User: The target is an isochorismatase family protein from Hyphomicrobiales: MSLPTKLVVVMAFDLADNGELAPAFDAVQFDSEERALRSARDLSRKHHGVIAWSRDAEPNIGEYGPPTTIFQSGEIPDME

The starting design is a 71-residue minibinder: SKEKQRQLFAEQEMKVRFKSTVEAILKDASIEISSDAFEKFLNLPKEEKIEIVRKYFPKQAERFIKVIEAQ

Predicted complex (target, then binder):
């Protein structure tokens, strides 16, 4: 497939013993924003912070567009 | 701190970008592997990843090694 794609990701974070954010798991890619949103909503009940985001992506040339937030709940680390 | 948070986010994004690129290389080559084997590969040290791709995917090894070394 030569068409541009989207990179769609869900991240979840918990508070470590030192009070700092730590990833609950390695970031997970999804095939669609709808699936990512659904997963992020479910995860938000279990974790301190959750974010789902997407970027336009051309991974073959290493180019990624700006992030778009699909879902955000609780406390997450700064994106930039 | 804000710097530490930015690094945390960036590290997590790097992992997913690496996974996405490896998947693209495998798809281009029509290589199918199990989800379990793929996850084990992703968690290997850099040197072991290189040894595996040279042994089992010699036609794609140069592509894989460039991506692995960029981590």
């Amino acid at each position: 497939m030569s068409l541009p794609t989207k990179l769609v990701v869900v991240m979840a974070f918990d508070l470590a013993d030192n009070g700092e954010l730590a990833p609950a798991f390695d970031a997970v890619q999804f095939d669609s924003e709808e699936r990512a949103l659904r997963s992020a909503r479910d995860l938000s009940r279990k974790h301190h912070g959750v974010i789902a985001w997407s970027r336009d992506a051309e991974p073959n040339i290493g180019e990624y567009g700006p992030p778009t937030t699909i879902f955000q709940s609780g406390e997450i680390p700064d994106m930039e | 701190s804000k710097e530490k948070q930015r690094q945390l986010f960036a590290e997590q994004e790097m992992k997913v970008r690496f996974k996405s690129t490896v998947e693209a290389i495998l798809k281009d080559a029509s290589i199918e592997i199990s989800s379990d084997a793929f996850e084990k590969f992703l968690n290997l040290p850099k040197e072991e990843k290189i040894e595996i791709v040279r042994k089992y995917f010699p036609k794609q090894a140069e592509r894989f090694i460039k991506v692995i070394e960029a981590q």

Where do they meet?

Advisor: The binder's first helix lies across target strands and neighbouring loops. Binder Leu8, Phe9 and Val16 cover a hydrophobic surface that includes target Leu7, Met11, Trp53 and Pro77. Binder Lys4, Glu13 and Lys15 form salt bridges with target Glu20, Arg55 and Asp26, respectively. All structures and outcomes here are computer predictions, with binding judged by a model's score for the interface rather than measured.

User: What does V16L/R17Y do in that helix?

Advisor: It brings a large predicted loss. Binder Val16 originally rests against target Leu7 and Val9, and binder Arg17 against target Tyr64. The variant cannot be placed reliably, so its contacts cannot show which replacement is responsible.

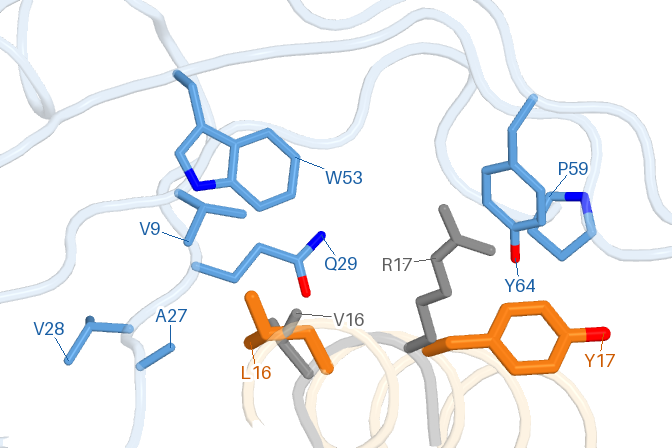
V16L/R17Y near target Val9, Trp53 and Tyr64, with old side chains gray, new ones orange and target residues blue. Here and below, any dashes link polar atoms that lie close in one sampled model; the discussion ignores those that don't recur across predictions.

User: And K2M, just before the helix?

Advisor: Predicted affinity is essentially unchanged. Lysine and methionine both only graze target Asp78, so the charge seems to contribute little.

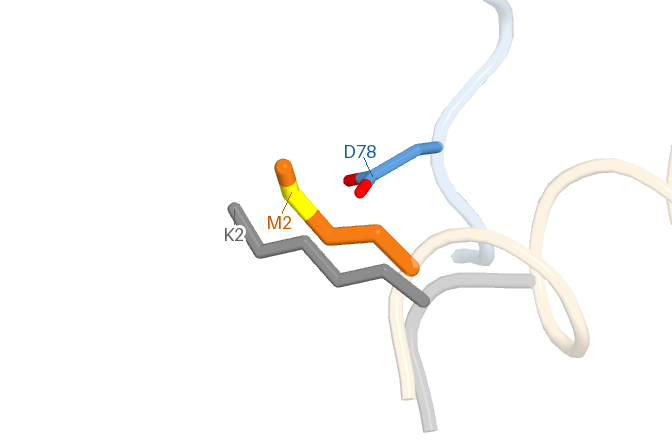
K2M beside target Asp78.

User: What about E13L?

Advisor: This is predicted to be severely damaging. Binder Glu13 lies against target Trp53 and pairs with target Arg55. Leucine cannot form that salt bridge, a plausible cause, although the variant has no dependable bound structure to inspect.

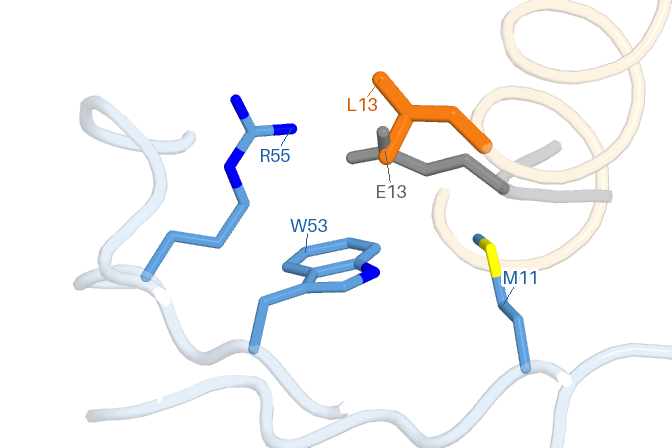
E13L with target Met11, Trp53 and Arg55.

User: How does K4R fare?

Advisor: It is level with the start by the score. Binder Lys4 forms a salt bridge with target Glu20, whereas arginine hardly reaches it, suggesting that this pairing is dispensable.

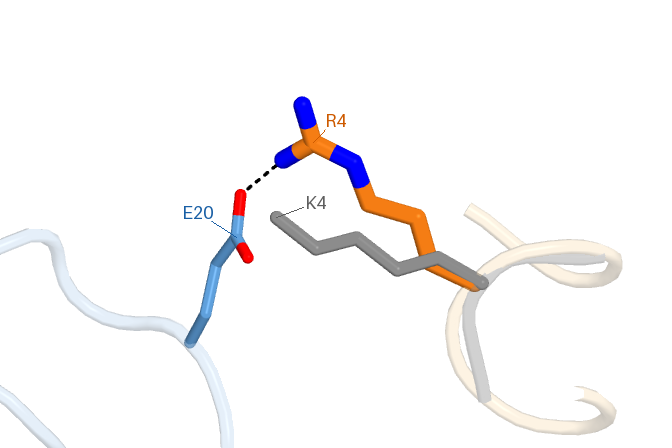
K4R beside target Glu20.

User: What happens with S20F, farther along the helix?

Advisor: There is a predicted gain, and this variant becomes the running best. Serine only skims target Leu7, Gln29 and Pro59. Phenylalanine settles against these residues and target Lys6 and Tyr64, probably burying surface that serine leaves open. Binder Val16 also gains contact with target Trp53, and binder Arg17 with target Arg55.

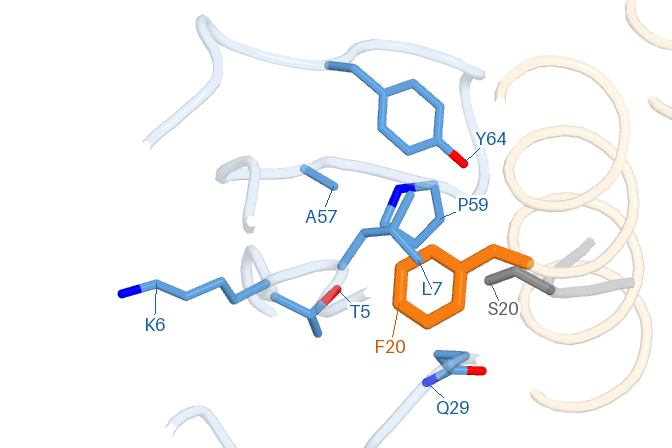
S20F among target Lys6, Leu7, Gln29, Pro59 and Tyr64.

User: With S20F carried forward, what does L8E/K15R do?

Advisor: The pair is predicted to be tolerated, without benefit. Binder Leu8 touches target Phe13, Leu21, Pro23 and Pro77, of which glutamate keeps only Pro23. Binder Arg15 loses lysine's salt bridge to target Asp26. New hydrogen bonds from binder Ser1 and Gln5 to target Glu20 and Leu21 may compensate.

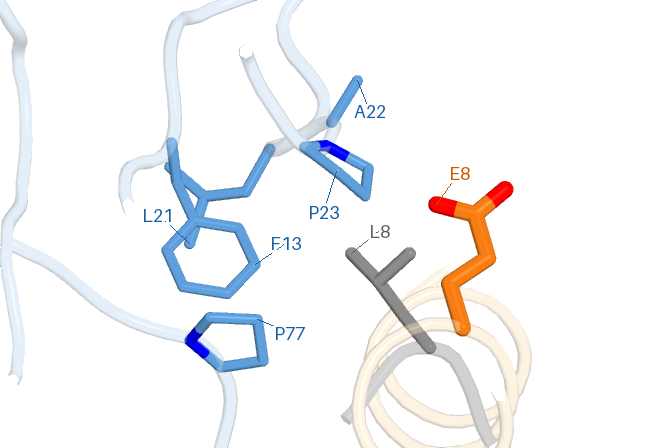
L8E with target Phe13, Leu21, Pro23 and Pro77.

User: And the charge reversal E3K?

Advisor: Predicted binding stays about the same. Neither side chain makes a lasting contact with the target, which probably explains the indifference.

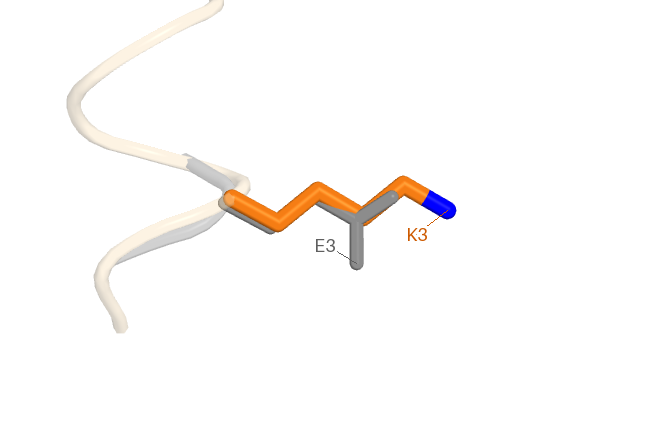
E3K, with no target residue close enough to draw.

User: What does F20E do?

Advisor: Predicted affinity is far lower. Glutamate still touches target Leu7 and Pro59 and hydrogen-bonds to target Tyr64, but loses the ring's contacts with target Lys6 and Gln29. The hydrogen bond probably cannot repay the lost packing and the cost of putting a charge against nonpolar groups.

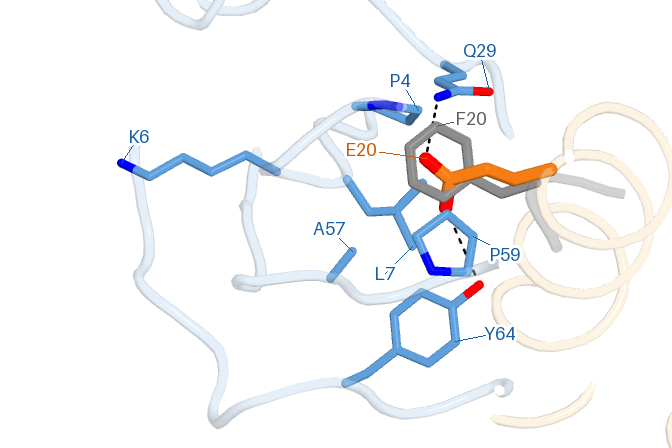
F20E near target Leu7, Pro59 and Tyr64.

User: How about T21A, next door?

Advisor: By the score, it ties with the running best. Binder Thr21 hydrogen-bonds to target Tyr64 and the backbone of target Pro59, while alanine merely rests against the proline. Those bonds may be worth little, or a new one between binder Arg63 and target Asn60 may offset them.

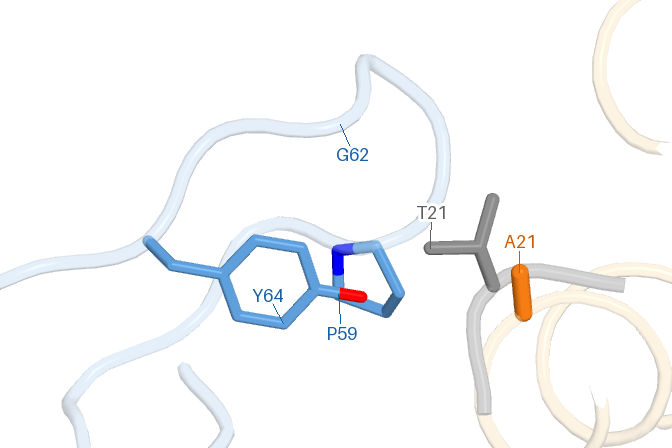
T21A with target Pro59, Gly62 and Tyr64.

User: And F20L?

Advisor: The variant is inferior by the score. Leucine touches target Pro4 and Pro59 but gives up target Lys6, Leu7, Gln29 and Tyr64. Hydrophobicity alone seems insufficient here, where a broad, flat ring spans more of the patch.

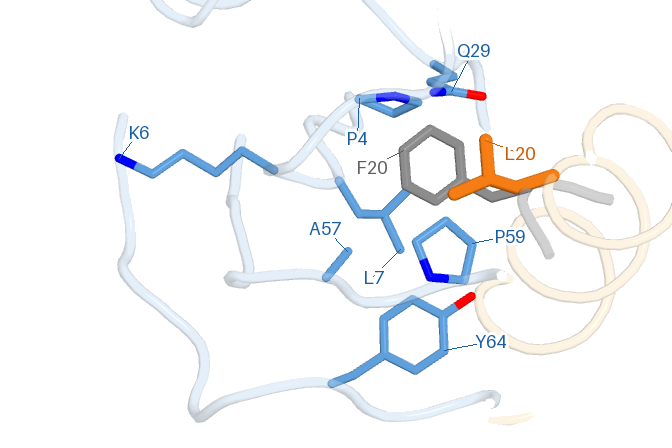
F20L among target Pro4, Leu7, Pro59 and Tyr64.

User: What does K4R do now that the binder has Phe20?

Advisor: Again, the prediction is neutral. This time arginine keeps the salt bridge to target Glu20 and also lies against that residue, with no evident reward. Binder Lys4 stays.

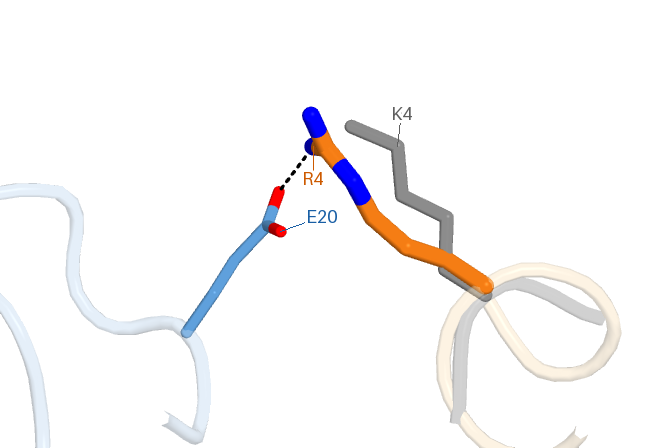
K4R next to target Glu20.

User: What about T21N/K27A?

Advisor: Predicted affinity holds steady. Binder Asn21 keeps the contact with target Pro59 and the hydrogen bond to target Tyr64, but loses the bond to the proline's backbone. Binder position 27 has no persistent target contact with either side chain.

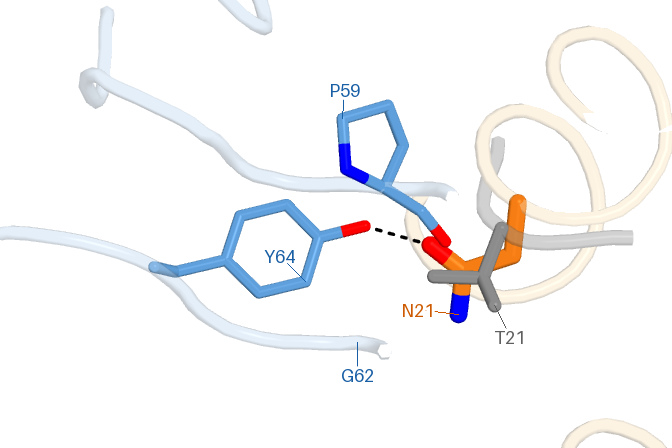
T21N near target Pro59, Gly62 and Tyr64.

User: And R63M, in the binder's fourth helix?

Advisor: It yields neither a predicted gain nor a loss. Both side chains only brush target Asn60, so this position appears peripheral.

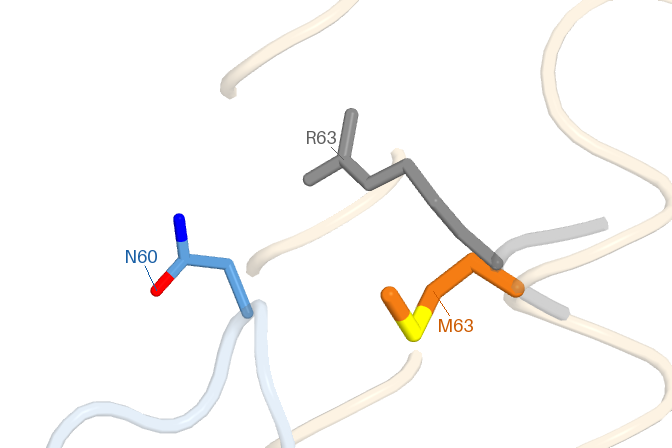
R63M beside target Asn60.

User: Back in the first helix, how does F9W/R17Y fare?

Advisor: It gives a predicted loss. Binder Trp9 keeps phenylalanine's contacts with target Met11, Trp53, Pro77 and Met79, adding target Ile51 and a hydrogen bond to the Pro77 backbone. Binder Tyr17 hydrogen-bonds to target Arg55, where arginine faces a like charge. However, binder Val16 loses target Leu7, binder Phe20 loses target Lys6, and binder Thr21 loses its bond to target Pro59. The new rings may unsettle the helix, but this variant cannot separate their effects.

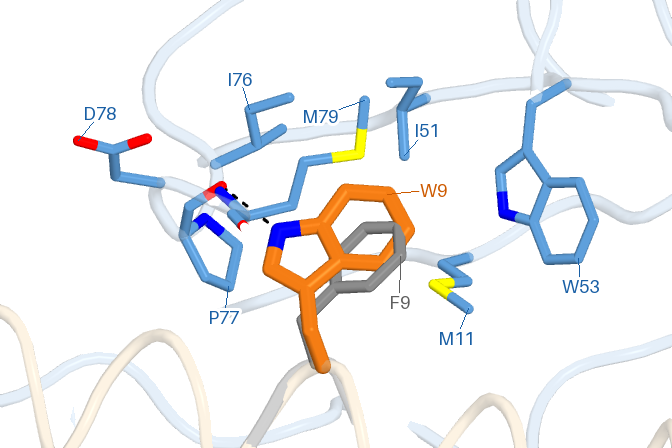
F9W among target Met11, Ile51, Trp53, Pro77 and Met79.

User: What about R17Y alone?

Advisor: Predicted affinity is lower here too. Tyrosine removes the like-charge pairing with target Arg55, hydrogen-bonds to it, and reaches target Leu7 and Trp53. Yet the backbone hydrogen bond to target Tyr64 disappears, and binder Phe9 and Glu13 both lose target Trp53. Tyrosine may gain its contacts at its neighbours' expense, and could contribute to both earlier losses involving it.

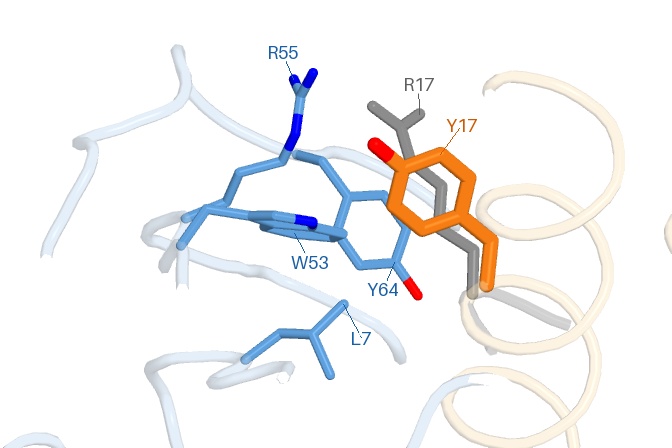
R17Y with target Leu7, Trp53, Arg55 and Tyr64.

User: What does T21S do?

Advisor: It is predicted to be advantageous and joins S20F in the running best. Serine keeps threonine's contact with target Pro59 and its hydrogen bonds to that residue's backbone and target Tyr64. Alanine and asparagine each lack at least one of these bonds, but the contacts do not explain serine's advantage over threonine.

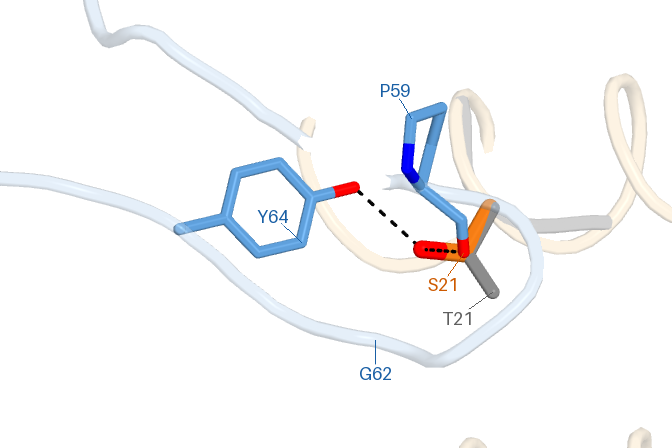
T21S beside target Pro59, Gly62 and Tyr64.

User: And V16T on that background?

Advisor: The replacement is predicted to be damaging. Binder Val16 nestles among target Leu7, Val9 and Trp53, while threonine retains only Val9. The two are similar in shape, so the likely problem is a hydroxyl replacing a methyl in nonpolar surroundings.

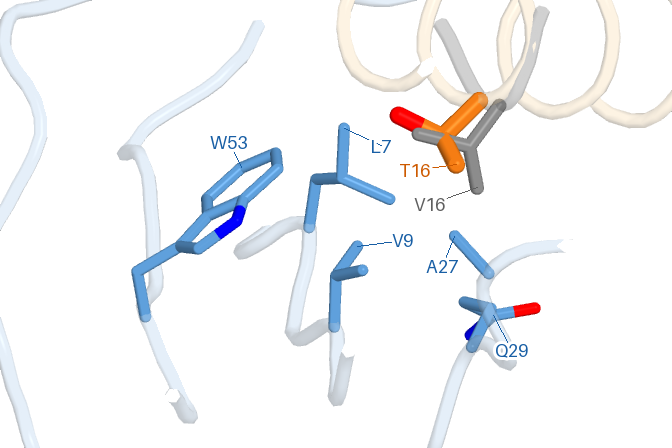
V16T among target Leu7, Val9 and Trp53.

User: How does R6K/F9Y compare?

Advisor: It is inferior to the running best by the score. Binder Lys6 touches target Glu80, as arginine does. Binder Tyr9 keeps target Met11 and Met79, adding contact with target Pro77 and a hydrogen bond to target Trp53. These contacts do not explain the loss. Burying a hydroxyl may be costly, but neither replacement is tested alone.

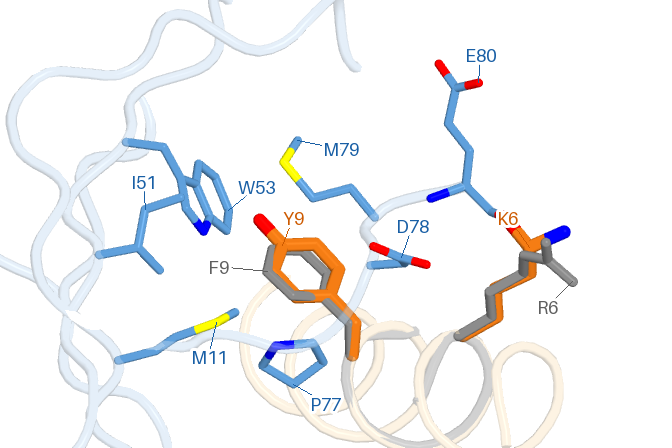
R6K/F9Y with target Met11, Trp53, Pro77, Met79 and Glu80.

User: What happens with K2N/E13D?

Advisor: Predicted affinity is higher, and both replacements enter the running best. Binder Asn2 makes a backbone hydrogen bond to target Asp78, which lysine only grazes. Binder Asp13 preserves the contact with target Trp53 and the salt bridge to target Arg55 on a shorter side chain. Binder Ser21 also gains a backbone hydrogen bond to target Tyr64. The helix may sit more snugly, though neither replacement can be credited alone.

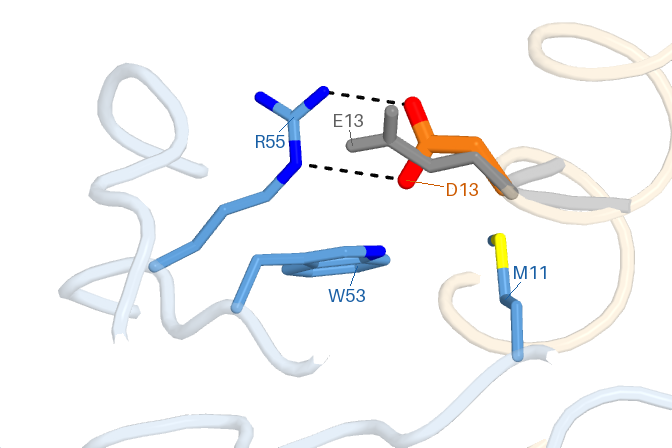
E13D near target Met11, Trp53 and Arg55.

User: Which design is best overall?

Advisor: The one carrying K2N/E13D/S20F/T21S is far superior to the start by the score and has a confidently predicted interface: SNEKQRQLFAEQDMKVRFKFSVEAILKDASIEISSDAFEKFLNLPKEEKIEIVRKYFPKQAERFIKVIEAQ

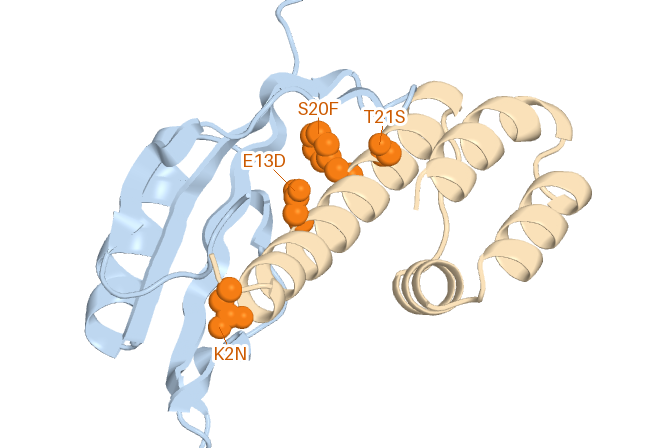
The whole final complex, with the target pale blue, the binder pale orange and side chains that differ from the start as orange spheres.

User: What does this target want from a binder?

Advisor: The predictions favor a helix with a hydrophobic face and a few well-placed polar groups. Binder Phe9 covers the patch around target Met11 and Trp53, binder Val16 fits against target Leu7 and Val9, and binder Phe20 spans target Leu7, Pro59 and Tyr64. They also favor an acid at binder position 13, facing target Arg55, and a small hydroxyl side chain at position 21, bonding to target Pro59 and Tyr64. Binder Asp13 is favored together with Asn2, and binder Arg17 is preferred to tyrosine despite the nearby positive charge.

Binder positions 3, 4, 27 and 63 tolerate the replacements tried, as do 8 and 15 when changed together. The predictions argue against removing the binder's acid at 13, making 16 polar, or trading the ring at 20 for a charged or smaller side chain. Larger rings at 9 also warrant caution, although that evidence comes only from paired replacements.